# Reshaping a minibinder against an AraC family regulator

The target is an AraC family transcriptional regulator from Cupriavidus, possibly a single domain of it.

Target sequence: MVQFAVDAISLESDPIGGHAESLRLPCAAVCVTGGVLLVNGLHTSLLAQLPWPPDYLSFEAGGERHRFPVARPAITGPRAVRFPIL

Starting binder sequence: SNNLSPKEKYEIDLIKKQQLLEKKQFLIDAKAAFVQYLKDHQAFVKKTGLYTKATKAIAKAIKKEISLLQAAIDNTTASIAEVQAKIDAYEASQ

The predicted pose of the binder on its target:
Amino acid sequence: MVQFAVDAISLESDPIGGHAESLRLPCAAVCVTGGVLLVNGLHTSLLAQLPWPPDYLSFEAGGERHRFPVARPAITGPRAVRFPIL
Amino acid sequence: SNNLSPKEKYEIDLIKKQQLLEKKQFLIDAKAAFVQYLKDHQAFVKKTGLYTKATKAIAKAIKKEISLLQAAIDNTTASIAEVQAKIDAYEASQ
């Protein structure tokens, strides 16, 4: 389990028949554990702005960019979202 | 992209509908989490008697997020209806 304090995540979507979109979402932390990303402090209403589904999740921590292919997210709490890593 | 046949556009619309339904369910789940958060907060205030500006502000913020999530659900529902109309039109033409 590795926890990162982050300012934001970026979600990327490349929908069939559309254009790739990217959305930066403020949050507090990302935890990488057991094949999932647990994002905390995320305002889930902002995810409505992204073409569904998100395909990649990225963030910067420790001066490095981390980027993961992700599957359909699930709500784990009011500001908490679980993204399975593909 | 703009050279897709009517059948190919229809097949894409079926996929778009499914993606929007999944988005809608995610937003419904998010709203449900905030509704439960509001109930828990209200129960905490009642149990403790802490009827303060701070606890009122927290309740107001939770209600605002519920409202934003409901608006997003409504917008997604409207998008589903638009895609469904295109699906229905193609099927009727067959």

Every structure here is computed, and every binding outcome is judged from those structures rather than measured.

## The middle of helix 1 and the target around W52

Once F26M is in the binder, predicted affinity is far lower. F26, on helix 1, nestles against target L47, W52, P73, A74, I75 and V81, whereas the methionine variant yields no reliable bound model. A flexible chain probably cannot fill this greasy patch as a rigid, flat ring does.

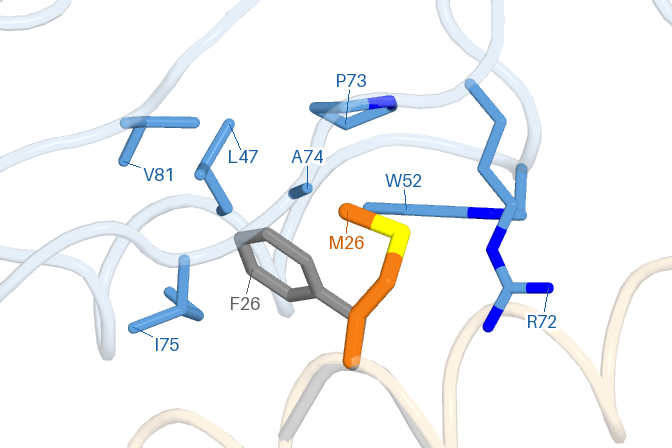
F26M laid onto the earlier pose near target L47, W52, P73, I75 and V81, with the old side chain gray, the new one orange and target residues blue. Here and below, any dashes link polar atoms that lie close in one sampled model; the description keeps to bonds found in a majority of the models.

Relative to the working design, still the starting sequence, E22F seems to leave predicted binding about the same. Glutamate and phenylalanine both lie against target R72, while binder K23 loses its hydrogen bond to the target L50 backbone. The ring apparently adds no net benefit, and E22 stays.

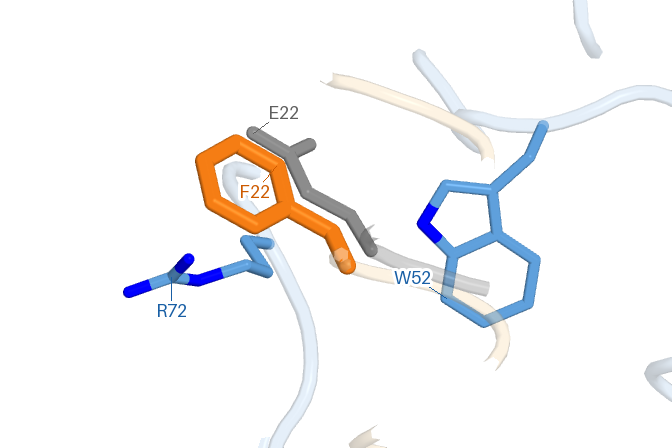
E22F beside target W52 and R72.

The Q19H variant outperforms the working design in the prediction. Histidine keeps glutamine's contacts with target W52 and P53 and adds a hydrogen bond to R72. A ring that is both flat and polar plausibly suits this mix of neighbors. H19 is carried forward.

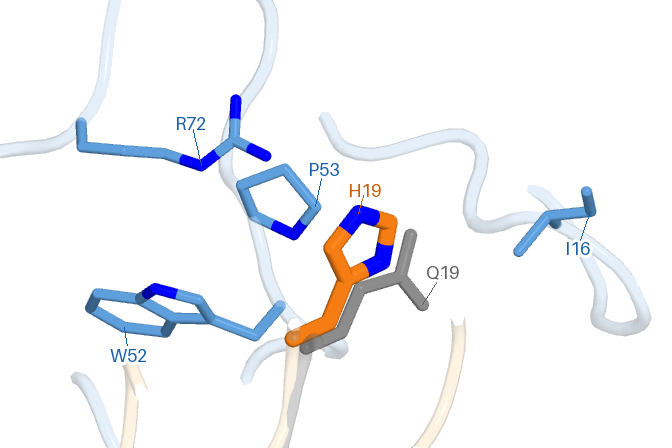
Q19H with target I16, W52, P53 and R72.

With E22M and A30T introduced, computed affinity falls sharply. In the working design, E22 now forms a salt bridge with target R72, and A30 rests on I75. The variant has no dependable docking arrangement. Losing the charge or crowding I75 could be responsible, and the pair cannot separate them.

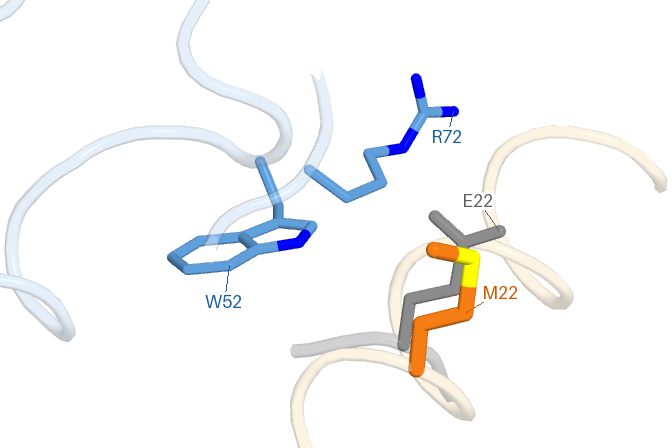
E22M laid onto the earlier pose beside target W52 and R72.

## Helix 2 and the target loop around P78

Once N3K and E65D are in the sequence, expected affinity is much lower. Binder position 3, in a loop, makes no lasting contact either way. On helix 2, E65 hydrogen-bonds to target S45, including its backbone. The shorter aspartate instead engages T44 and forms a salt bridge with R79, while binder K23 slips off target A48. A new salt bridge thus need not improve the whole interface.

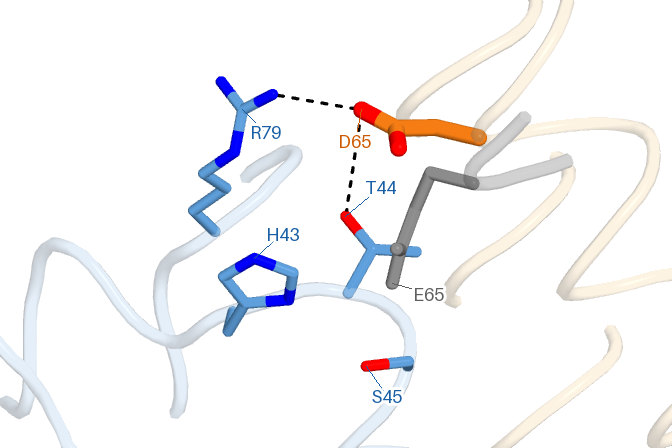
E65D among target H43, T44, S45 and R79.

Relative to the working design, A33G with L68F seems to strongly disfavor complex formation in the model. Glycine gives up alanine's contacts with target G77 and P78, and it generally weakens helices. F68 leans on target S45 and A48 where leucine only grazed S45, but binder E65 loses its bonds to S45. Either replacement may contribute.

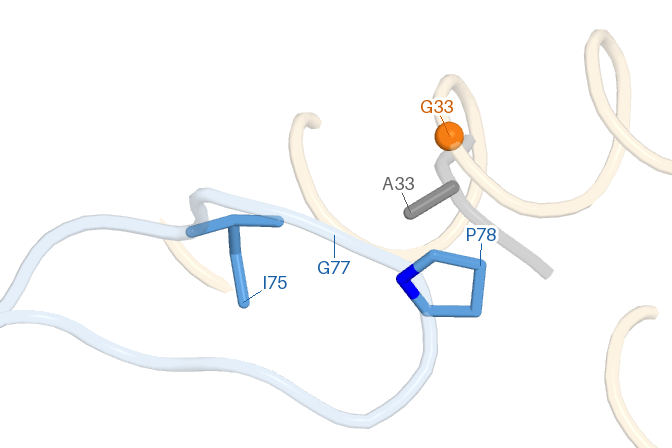
A33G opposite target I75, G77 and P78.

The variant combining A30V and L69Y falls far short of the working design in predicted binding. The binder docks differently: position 30 leaves target I75, and position 69 moves from target S45 to I16. Both side chains are larger, so one or both may not fit the original arrangement.

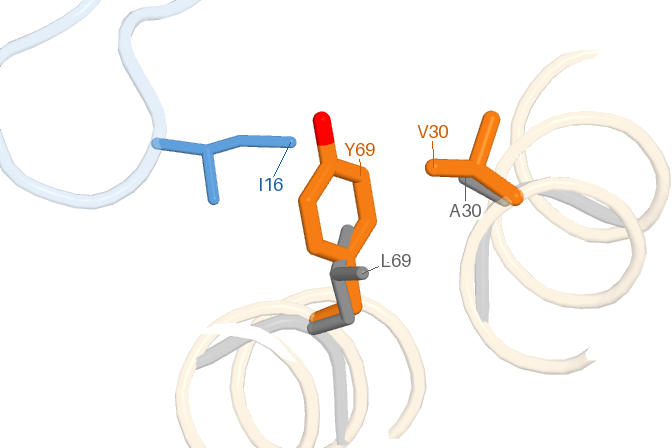
L69Y and A30V, with the old binder laid onto the new pose and target I16 drawn.

With K23N and F34M introduced, modelled affinity falls. K23 lies along target A48 and W52 and hydrogen-bonds to the backbone of A48 and L50. Asparagine keeps only the W52 contact, and binder E65 again lets go of target S45. Since M34 still touches target P78 as F34 did, the shorter reach at 23 is the likelier cause, though it is not isolated.

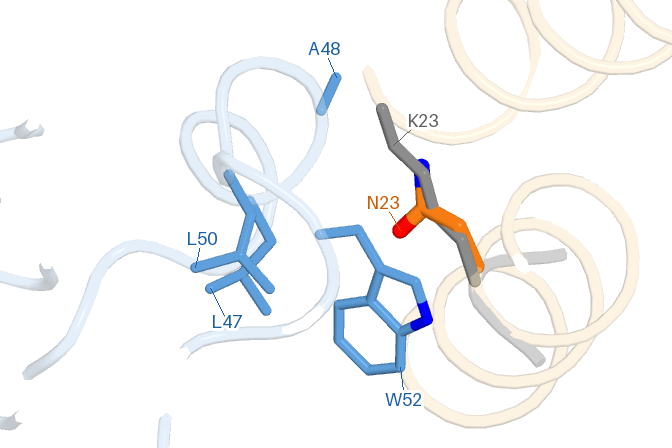
K23N with target L47, A48, L50 and W52.

Once K16L and A33I are in place, predicted affinity is lower. Leucine drops the contacts binder K16 makes with target I16 and G17. I33 adds target I75 to alanine's G77 and P78, but binder D29 loses I75, so the extra bulk may only exchange one contact for another.

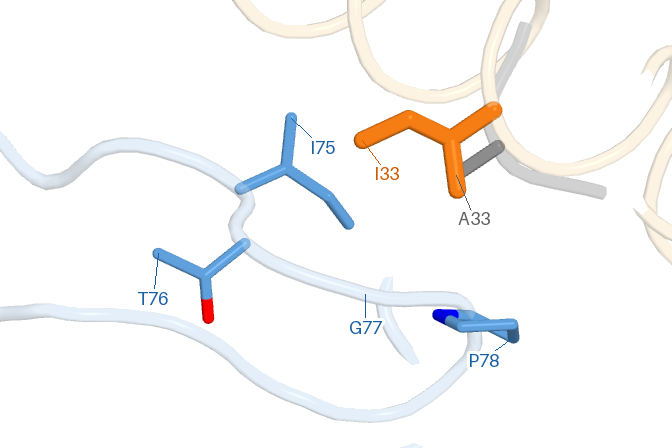
A33I beside target I75, T76, G77 and P78.

Relative to the working design, H19Q with Y37N is predicted to greatly disfavor complex formation. Q19 keeps target P53 and bonds to W52 through backbone atoms, but loses the link to R72. N37 still meets target P78, with less surface to offer than tyrosine, and binder K23 releases target A48. The reversion undoes an earlier gain, although Y37N may share the cost.

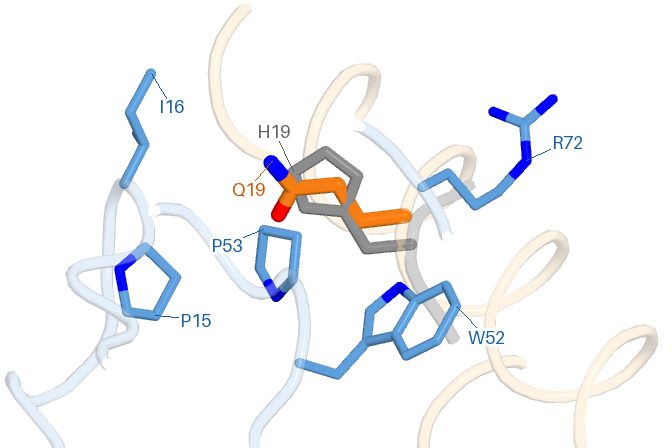
H19Q with target P15, I16, W52, P53 and R72.

## The target helix at L47 and A48, and the ends of the interface

The variant carrying L27F and F34V surpasses the working design in computed binding. L27 touches only target A48, while phenylalanine also reaches L47, plausibly covering more of the hydrophobic surface beside binder F26. Valine keeps the contact with target P78 despite its smaller size. Elsewhere, binder L69 gains target T44, and binder A33 leaves target G77 and P78. Neither replacement can be credited alone, and both join the working design.

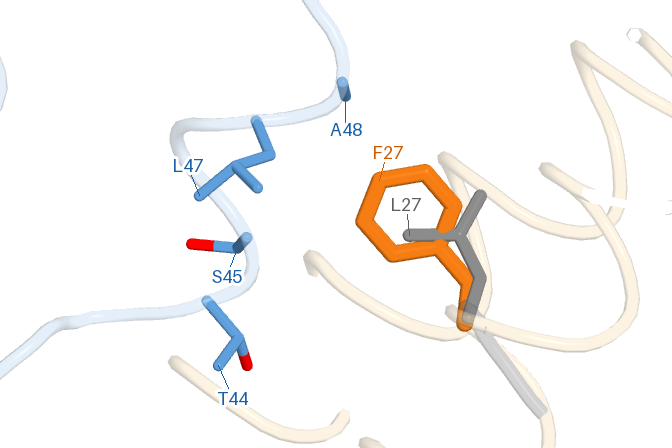
L27F against target T44, S45, L47 and A48.

With I12P introduced, predicted affinity holds roughly steady. Binder I12 rests against target I16, which proline only brushes. This contact probably matters little, and the usual strain of proline in a helix shows no clear cost here. I12 stays.

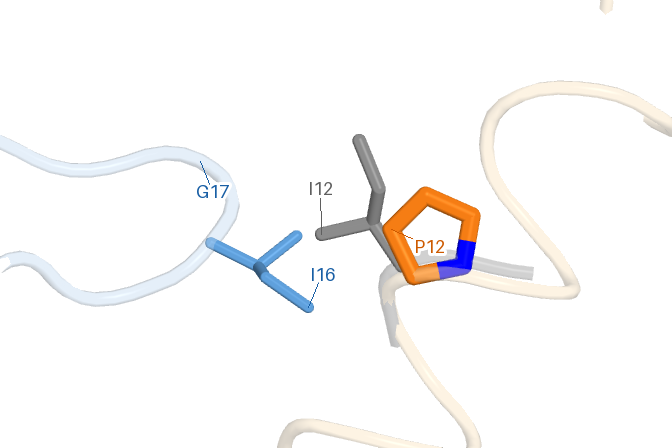
I12P near target I16 and G17.

Once F27Y is in the sequence, expected affinity is far lower. Tyrosine keeps the packing on target L47 and A48 and even hydrogen-bonds to their backbone. However, binder K23 loses both its bond and its packing at A48, and binder L69 leaves target T44. The hydroxyl may compete with the lysine for the same stretch of backbone.

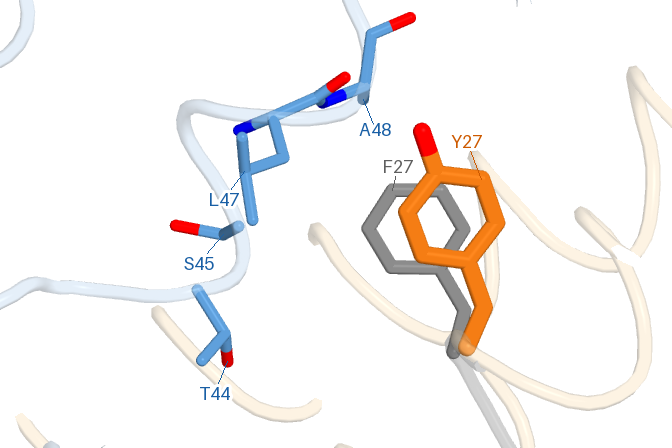
F27Y against target T44, S45, L47 and A48.

Relative to the working design, F26W with F27Y seems to heavily disfavor the modelled complex. F26 now contacts target T44, L47, W52, P73, I75 and V81, with F27 alongside on L47 and A48, but the variant cannot be placed with confidence. Tryptophan may be too large, yet F27Y is already costly alone, so the effect of F26W remains uncertain.

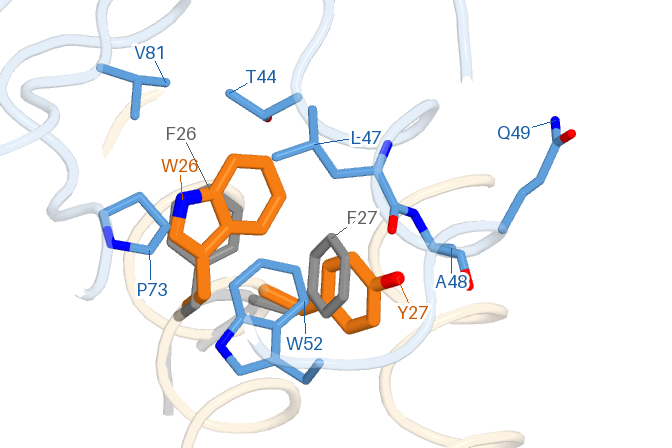
F26W and F27Y laid onto the earlier pose among target T44, L47, A48, W52, P73 and V81.

The V34N variant roughly matches the working design in the prediction. Asparagine touches target P78 as valine does and adds a hydrogen bond to its backbone. That bond may only repay the cost of taking a polar group out of water. V34 stays.

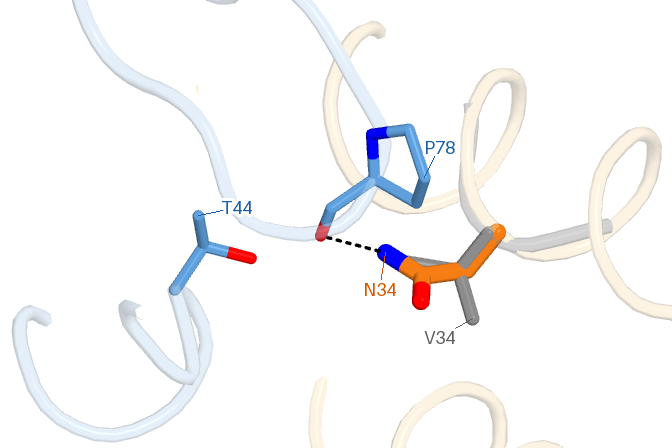
V34N with target T44 and P78.

With K23H introduced, computed affinity drops steeply. Like asparagine earlier, histidine retains target W52 but loses the packing on A48 and the backbone bonds to A48 and L50. This single replacement supports the inference that lysine's long chain and terminal amine are needed to reach the target backbone.

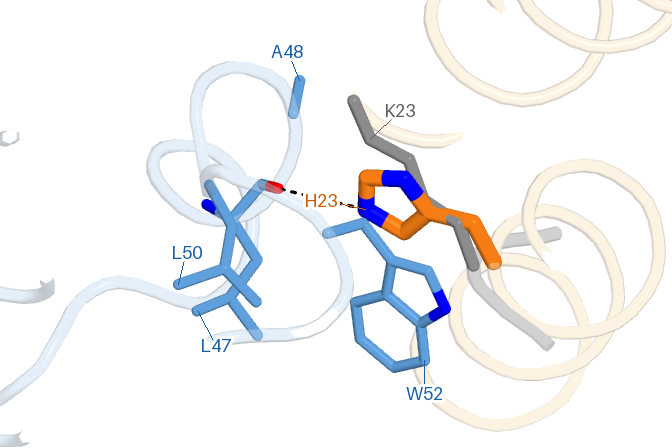
K23H with target L47, A48, L50 and W52.

Once K16R is in the binder, predicted affinity is essentially unchanged. By now K16 only skims target I16 and G17, and arginine skims I16 alone. Exchanging one long, positive side chain for another likely matters little at this rim, and K16 stays.

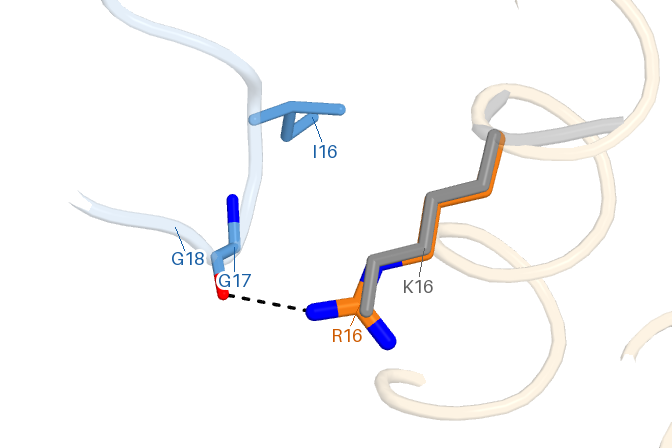
K16R near target I16, G17 and G18.

Relative to the working design, E22K with F26L is predicted to strongly disfavor complex formation. No trustworthy bound structure emerges. Lysine puts a positive charge where E22 pairs with target R72, and leucine removes the ring from the central hydrophobic patch. Repulsion and poorer filling are both plausible, and neither is tested alone.

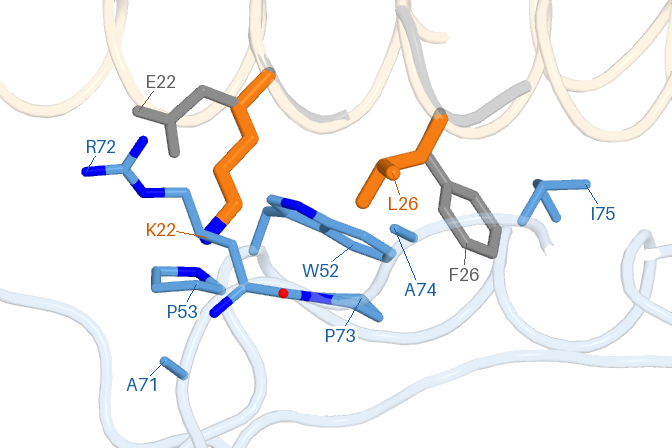
F26L and E22K laid onto the earlier pose near target W52, R72, P73, A74 and I75.

## The whole interface

The best design carries Q19H, L27F and F34V. It is predicted to bind far better than the starting sequence, with a confidently modelled interface.

Final binder sequence: SNNLSPKEKYEIDLIKKQHLLEKKQFFIDAKAAVVQYLKDHQAFVKKTGLYTKATKAIAKAIKKEISLLQAAIDNTTASIAEVQAKIDAYEASQ

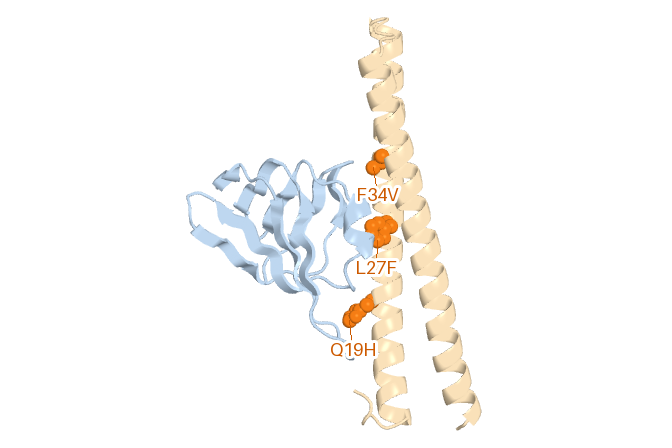
The final complex, with the target pale blue, the binder pale orange and side chains that differ from the start as orange spheres.

The predictions favor a hydrophobic center on binder helix 1. Phenylalanine at 26 fills the patch around target L47, W52, P73, I75 and V81, and a second phenylalanine at 27 covers L47 and A48. Beside them, they favor lysine at 23 for reaching the target backbone at A48 and L50. Histidine is preferred to glutamine at 19, against target W52 and P53, although its hydrogen bond to R72 is absent from the final model. Glutamate at 22 pairs with R72, but phenylalanine does about as well in the starting background.

The edges appear more forgiving: proline at binder position 12, arginine at 16 and asparagine at 34 each change little. Binder A30, Y37, E65 and L69 are reasonable to keep, with the caveat that they are only ever replaced alongside another residue.

The predictions argue against giving up phenylalanine at 26, shortening the side chain at 23 or adding a hydroxyl to the ring at 27. More generally, they give no reason to pursue a new hydrogen bond or salt bridge that comes at the expense of K23's hold on the target.